The site to be covered on arsenate reductase poses a mixed chemical problem. Arginines and lysines bring positive charge, while prolines, a valine and a leucine offer nonpolar surface, with a histidine among them. A binder has to fit the nonpolar parts without burying polar groups that lack partners.

The target sequence is: MSTLTLLHNPHCPTSVHALDALQHAGHEVTVRKYLLVAERLSEAEVRSLAERLQGDPPDALIRRDKKYKELGLDADGLDIDAVVAILVEHPALLQRPILDDGTAVMIGRPRTRAAEWAQTGRVS

The starting design, a 63-residue helical minibinder, is: MSREEYYRRLLRRLRRRLRREPSPDADQLVSDLAEFIEDYAATGGEGTDESARSIERDLRQYL

All structures and effects on binding here are computed, and however reasonable they look, none has been measured. Each variant is compared with the baseline, the best design up to that point.

## Variant 1: positions 28, 29, 39 and 51

Binder changes Q28→R, L29→M, D39→V and S51→E together give a large predicted loss. In the baseline, Q28 rests on target L35, L29 grazes H11, D39 lies against P13, and S51 sits against H11 and P13 while hydrogen-bonding to the P10 backbone. The variant has no reliable pose. Glutamate may crowd the space at 51, but the blame cannot be divided.

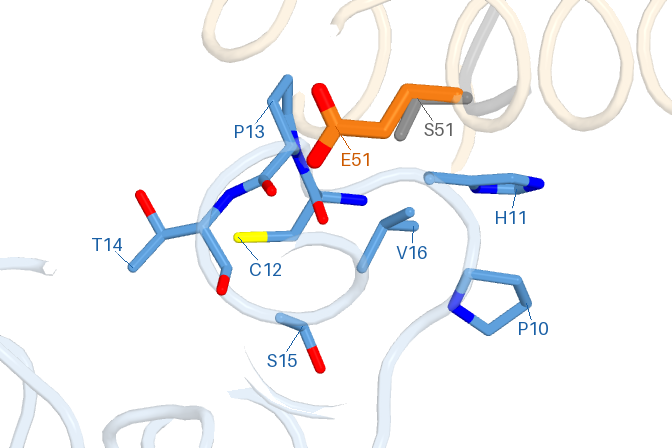
S51→E near target P10, H11 and P13, overlaid on the earlier pose, with the old side chain gray, the new one orange and target residues blue. These views use one predicted model apiece and draw its polar contacts as dashes; only those that persist from model to model count as bonds in the text.

## Variant 2: positions 32, 50, 54 and 58

A large predicted loss follows D32→Y, E50→Q, S54→F and D58→E, with no dependable pose. Binder D32, on helix 2, normally hydrogen-bonds to target N9 and H11 and forms a salt bridge with R96, which tyrosine cannot do. The helix 3 changes alter residues that touch target V16, P10 and H11, so they may also contribute.

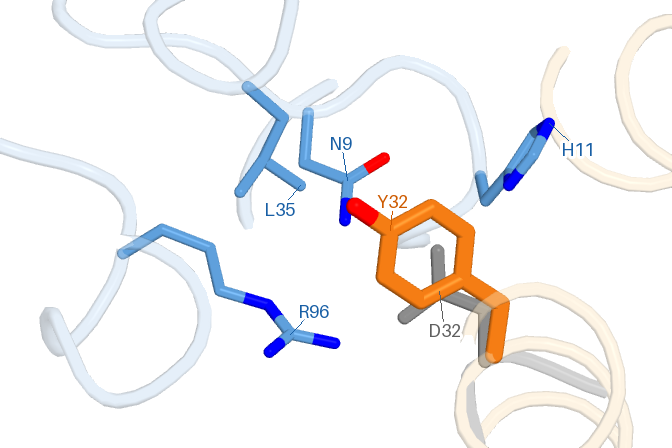
D32→Y beside target N9, H11 and R96, overlaid on the earlier pose.

## Variant 3: position 31

S31→K yields a predicted loss. The binder's serine only brushes target R63 and D65, and the lysine variant cannot be placed with confidence. Added positive charge may be unwelcome so near R63 and K67.

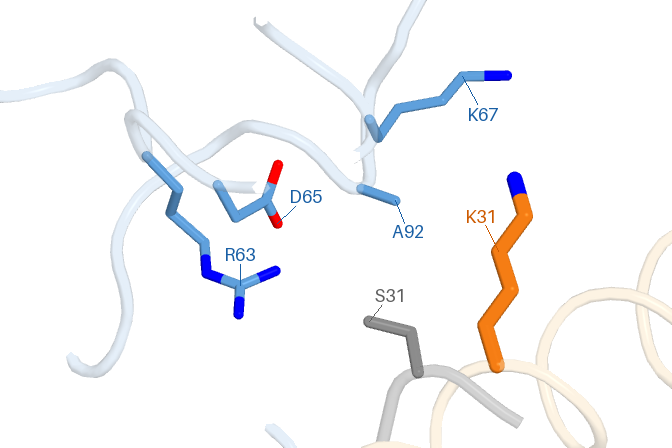
S31→K with target R63, D65 and K67.

## Variant 4: position 32

Alone, D32→T causes a large predicted loss, leaving the pose uncertain. Threonine can hydrogen-bond, but it is neutral and branches near the backbone. It probably cannot replace a carboxylate that links target N9, H11 and R96.

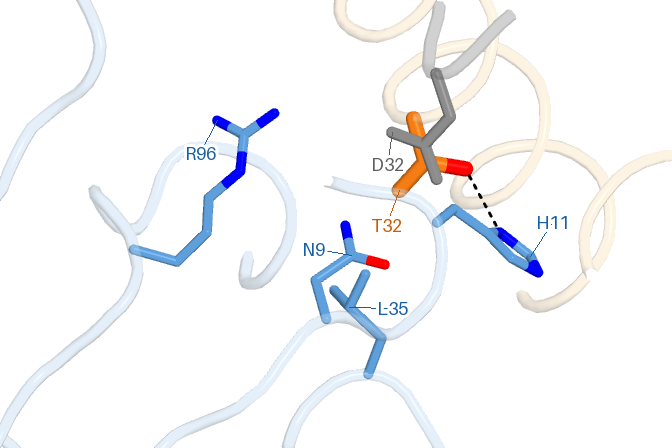
D32→T with target N9, H11 and R96.

## Variant 5: position 50

For E50→N, the result is a predicted loss. Binder E50 lies against target V16 but close to the like-charged D20, so removing its charge might seem helpful. Yet no clear pose emerges. Perhaps the shorter asparagine gives up useful contact with V16.

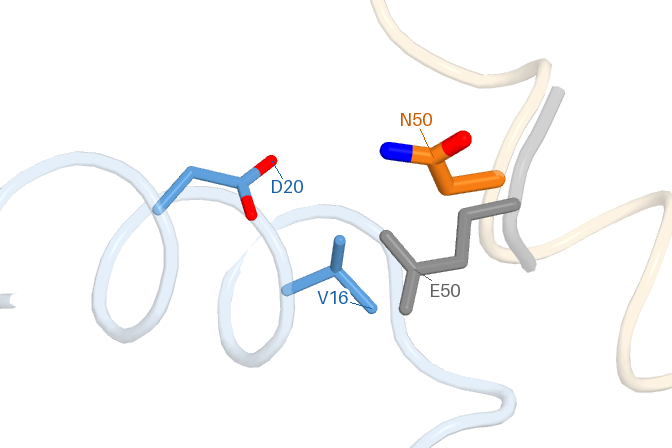
E50→N with target V16 and D20.

## Variant 6: positions 39, 46, 50 and 54

Combining D39→S, E46→P, E50→D and S54→D brings a large predicted loss and an unsettled pose. The changes shorten binder side chains facing target P13 and V16, put charge beside P10, and stiffen the binder loop that skims R111. Any of these could matter.

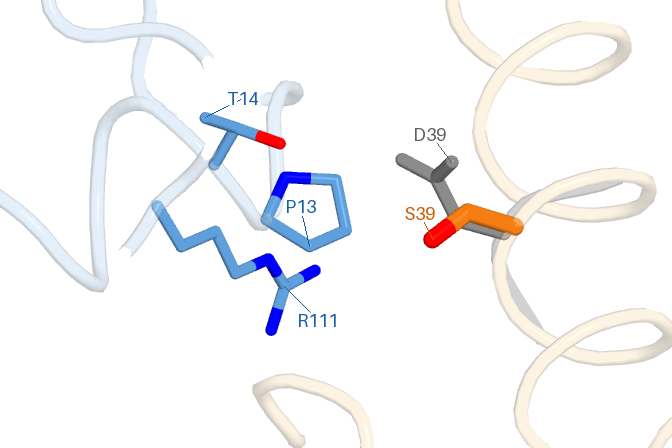
D39→S near target P13, T14 and R111, overlaid on the earlier pose.

## Variant 7: position 36

F36→A produces a large predicted loss. The binder's phenylalanine packs against target P13, a favorable pairing of aromatic and proline rings. Alanine probably leaves a gap there, and no convincing pose remains.

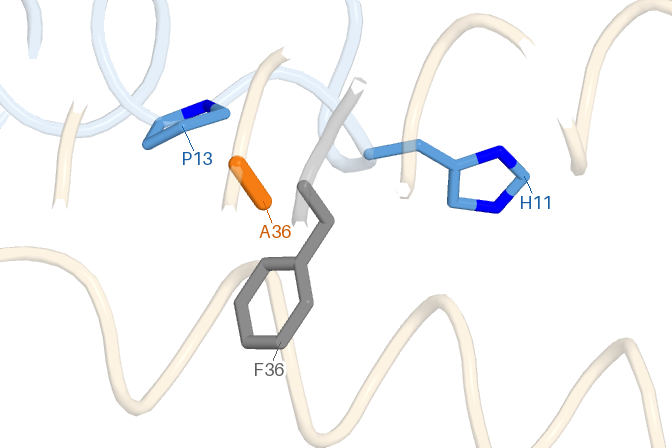
F36→A with target H11 and P13.

## Variant 8: position 36

With F36→V comes a predicted loss, milder than with alanine. The pose is again unreliable. Valine keeps more nonpolar bulk, so the order of phenylalanine, valine and alanine suggests that covering target P13 takes a broad side chain.

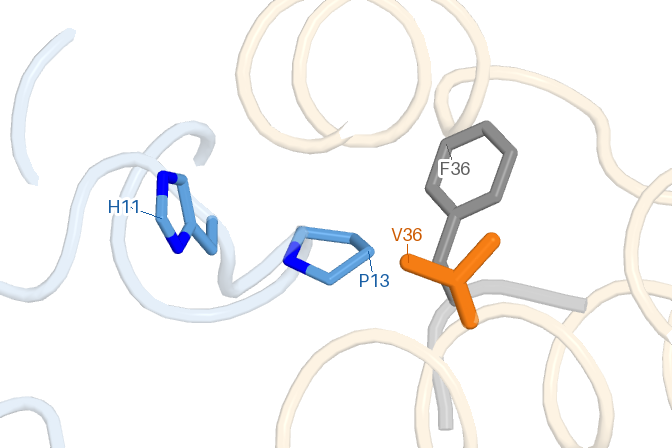
F36→V with target H11 and P13.

## Variant 9: position 58

D58→E registers a predicted loss. Binder D58 lies against target H11 and hydrogen-bonds to it, whereas the variant has no secure pose. The charge is unchanged, so the extra methylene may misplace the carboxylate.

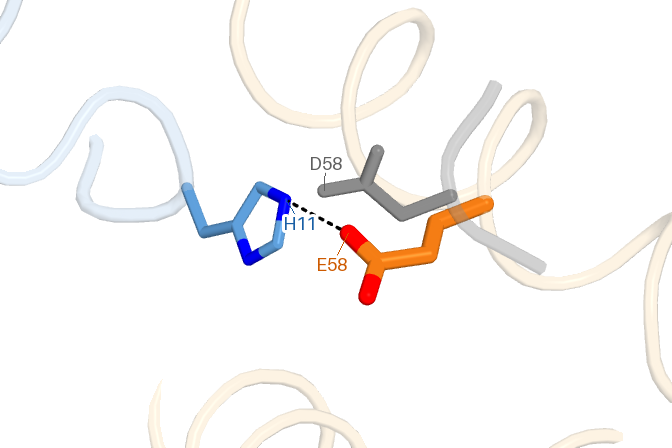
D58→E with target H11.

## Variant 10: position 51

S51→A gives a large predicted gain. The binder gives up its hydrogen bond to the target P10 backbone but keeps its packing against H11 and P13. Alanine favors helices and has no hydroxyl to strip of water, which may outweigh the lost bond. A51 joins the baseline, whose model also shows binder D39 in a salt bridge with target R111.

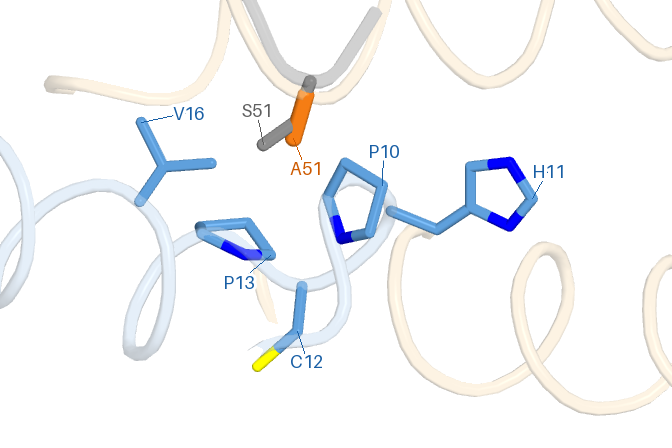
S51→A with target P10, H11 and P13.

## Variant 11: position 55

Making I55→F leads to a large predicted loss. The binder's isoleucine rests against target H11, and with phenylalanine the pose becomes doubtful. The ring may be too bulky for a spot where binder D32 and D58 also meet the histidine.

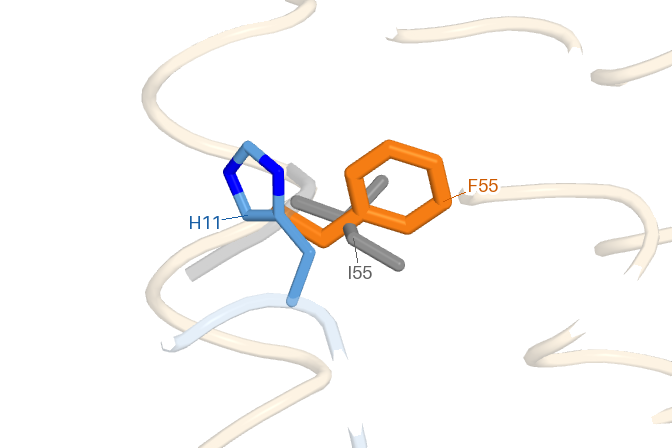
I55→F with target H11.

## Variant 12: positions 35, 54, 55 and 58

E35→Q, S54→T, I55→L and D58→G add up to a large predicted loss. Binder E35 forms salt bridges with target R63, R96 and R109, while Q35 keeps only a hydrogen bond and packing with R63. T54 touches H11 instead of P10, L55 stays against H11, and G58 lets go of it.

Elsewhere, the backbone of binder E46 gains a hydrogen bond to target R111, and D39 loses its salt bridge there. Neutralizing E35 is a likely cause, though it is not tested alone.

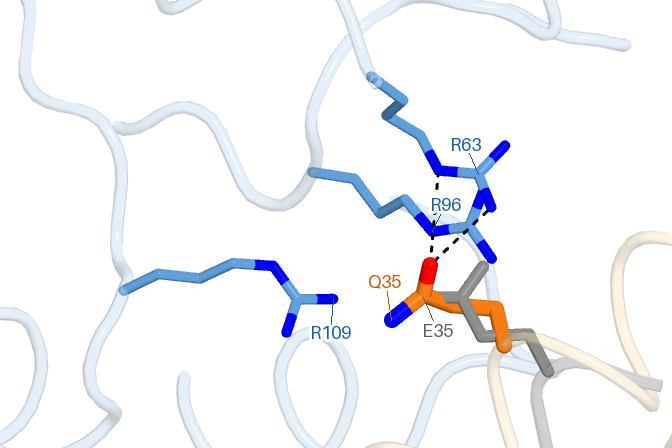
E35→Q with target R63, R96 and R109.

## Variant 13: position 39

D39→Y delivers a predicted gain. Tyrosine keeps the contact with target P13 and replaces the R111 salt bridge with a hydrogen bond, while binder T48 slips off P13. The ring probably covers proline better than aspartate does, while still offering the arginine a polar partner. Y39 is carried forward with A51.

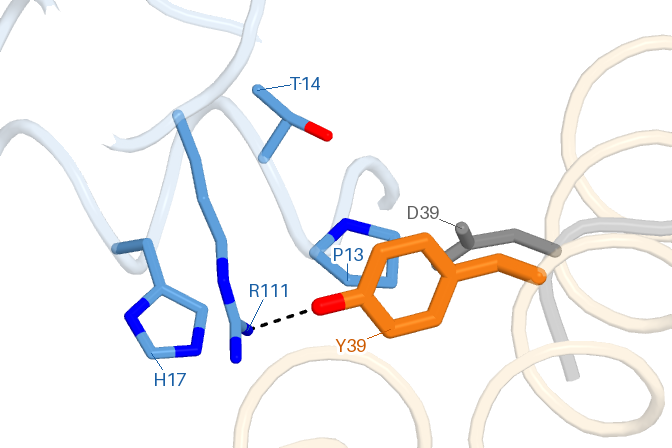
D39→Y with target P13, T14 and R111.

## Variant 14: position 32

On this baseline, D32→L incurs a large predicted loss, and no pose is trustworthy. Leucine resembles aspartate in branching but cannot hydrogen-bond to target N9 and H11 or pair with R96. As with threonine, the missing carboxylate is the likely reason.

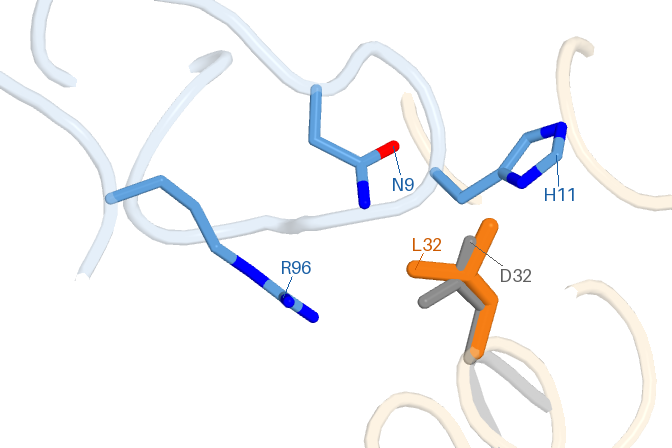
D32→L beside target N9, H11 and R96, overlaid on the earlier pose.

## Variant 15: positions 32, 46, 51 and 58

The set D32→I, E46→D, A51→G and D58→F shows a large predicted loss and no firm pose. It removes the binder carboxylates that bond to target H11 and the methyl that touches P13, while E46 has no lasting contact to lose. The earlier single changes make position 32 a suspect, without clearing the others.

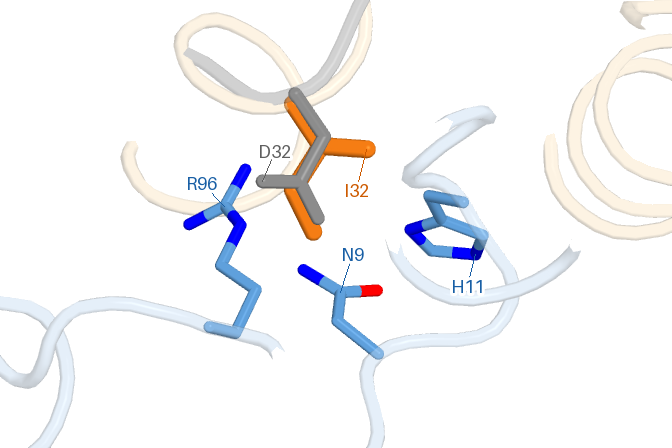
D32→I beside target N9, H11 and R96, overlaid on the earlier pose.

## Variant 16: positions 29, 31, 39 and 54

Together, L29→F, S31→T, Y39→D and S54→Y bring a large predicted loss, with the pose unresolved. Restoring aspartate undoes the tyrosine's contribution at target P13 and R111. New rings near H11 and P10 may add crowding, whereas binder S31 has no regular target partner here.

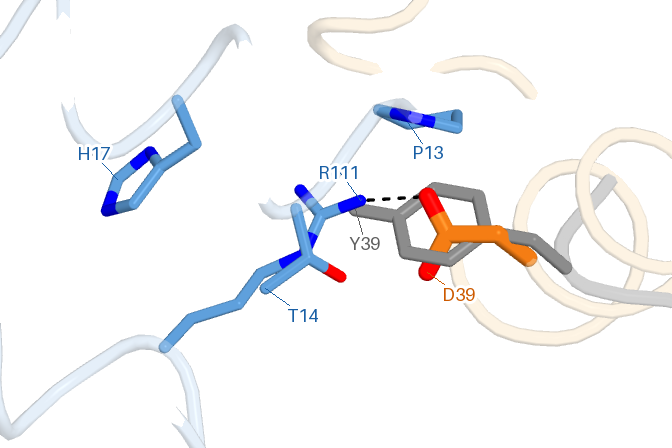
Y39→D with target P13, T14 and R111.

## Variant 17: positions 28, 39, 46 and 58

Q28→E, Y39→W, E46→V and D58→E result in a large predicted loss, and the binder cannot be reliably placed. Glutamate puts charge against target L35, and tryptophan lacks tyrosine's hydroxyl for R111. Since D58→E is unfavorable alone, this variant does not show whether tryptophan itself is tolerated.

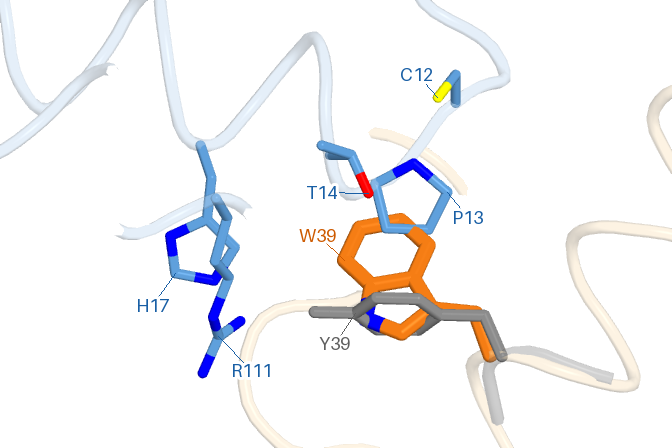
Y39→W near target P13 and R111, overlaid on the earlier pose.

## Variant 18: positions 25, 30, 31 and 38

D25→E, V30→A, S31→D and E38→R combine for a predicted gain. None of the original binder residues has a persistent target contact, and afterward only D31 lightly touches target K67. Negative charge there would be consistent with the loss from S31→K, but the contacts do little to explain the gain. All four changes are kept, with no individual credit.

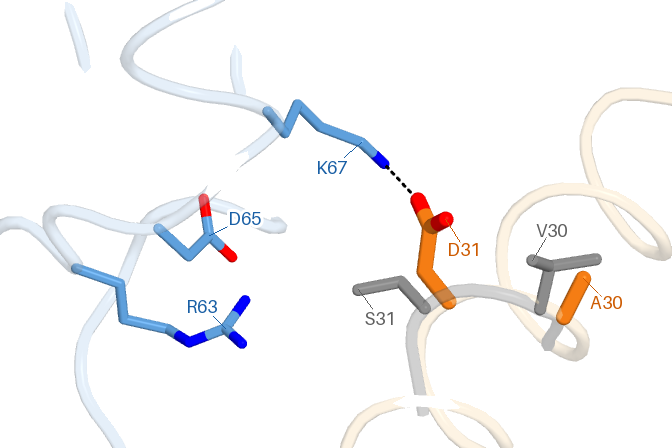
S31→D and V30→A with target R63, D65 and K67.

## What this target wants

The best design carries D25→E, V30→A, S31→D, E38→R, D39→Y and S51→A. It shows a large predicted gain over the start, with a confidently modelled interface.

Its sequence is: MSREEYYRRLLRRLRRRLRREPSPEADQLADDLAEFIRYYAATGGEGTDEAARSIERDLRQYL

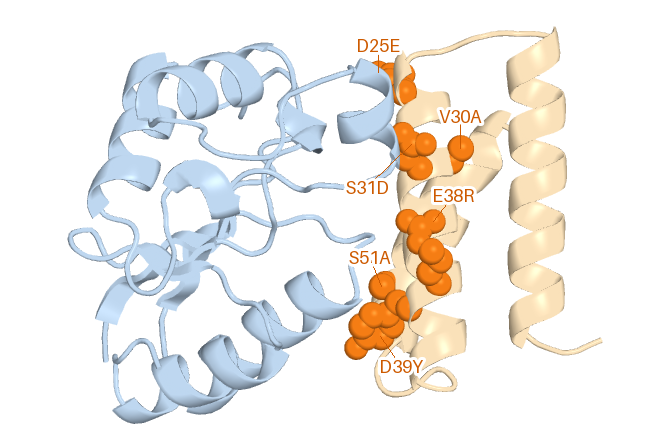
The final complex, with the target pale blue, the binder pale orange and side chains that differ from the start as orange spheres.

The predictions favor well-placed carboxylates on the binder: D32 for target N9, H11 and R96, E35 for R63, R96 and R109, and the short D58 for H11. Around target P13, they favor aromatic rings at binder 36 and 39, with Y39 also bonding to R111, and a small nonpolar alanine at 51. Binder T48 touches P13 again in the final model, and Q28, E50, S54 and I55 complete the packing against target L35, V16, P10 and H11, respectively.

The computed outcomes argue against neutralizing binder D32, shrinking F36, lengthening D58, or placing phenylalanine at 55 or lysine at 31. Like charges remain between binder R15 and target K66, and between binder E50 and target D20. The predicted loss from E50→N cautions that relieving such a repulsion may cost more than it saves.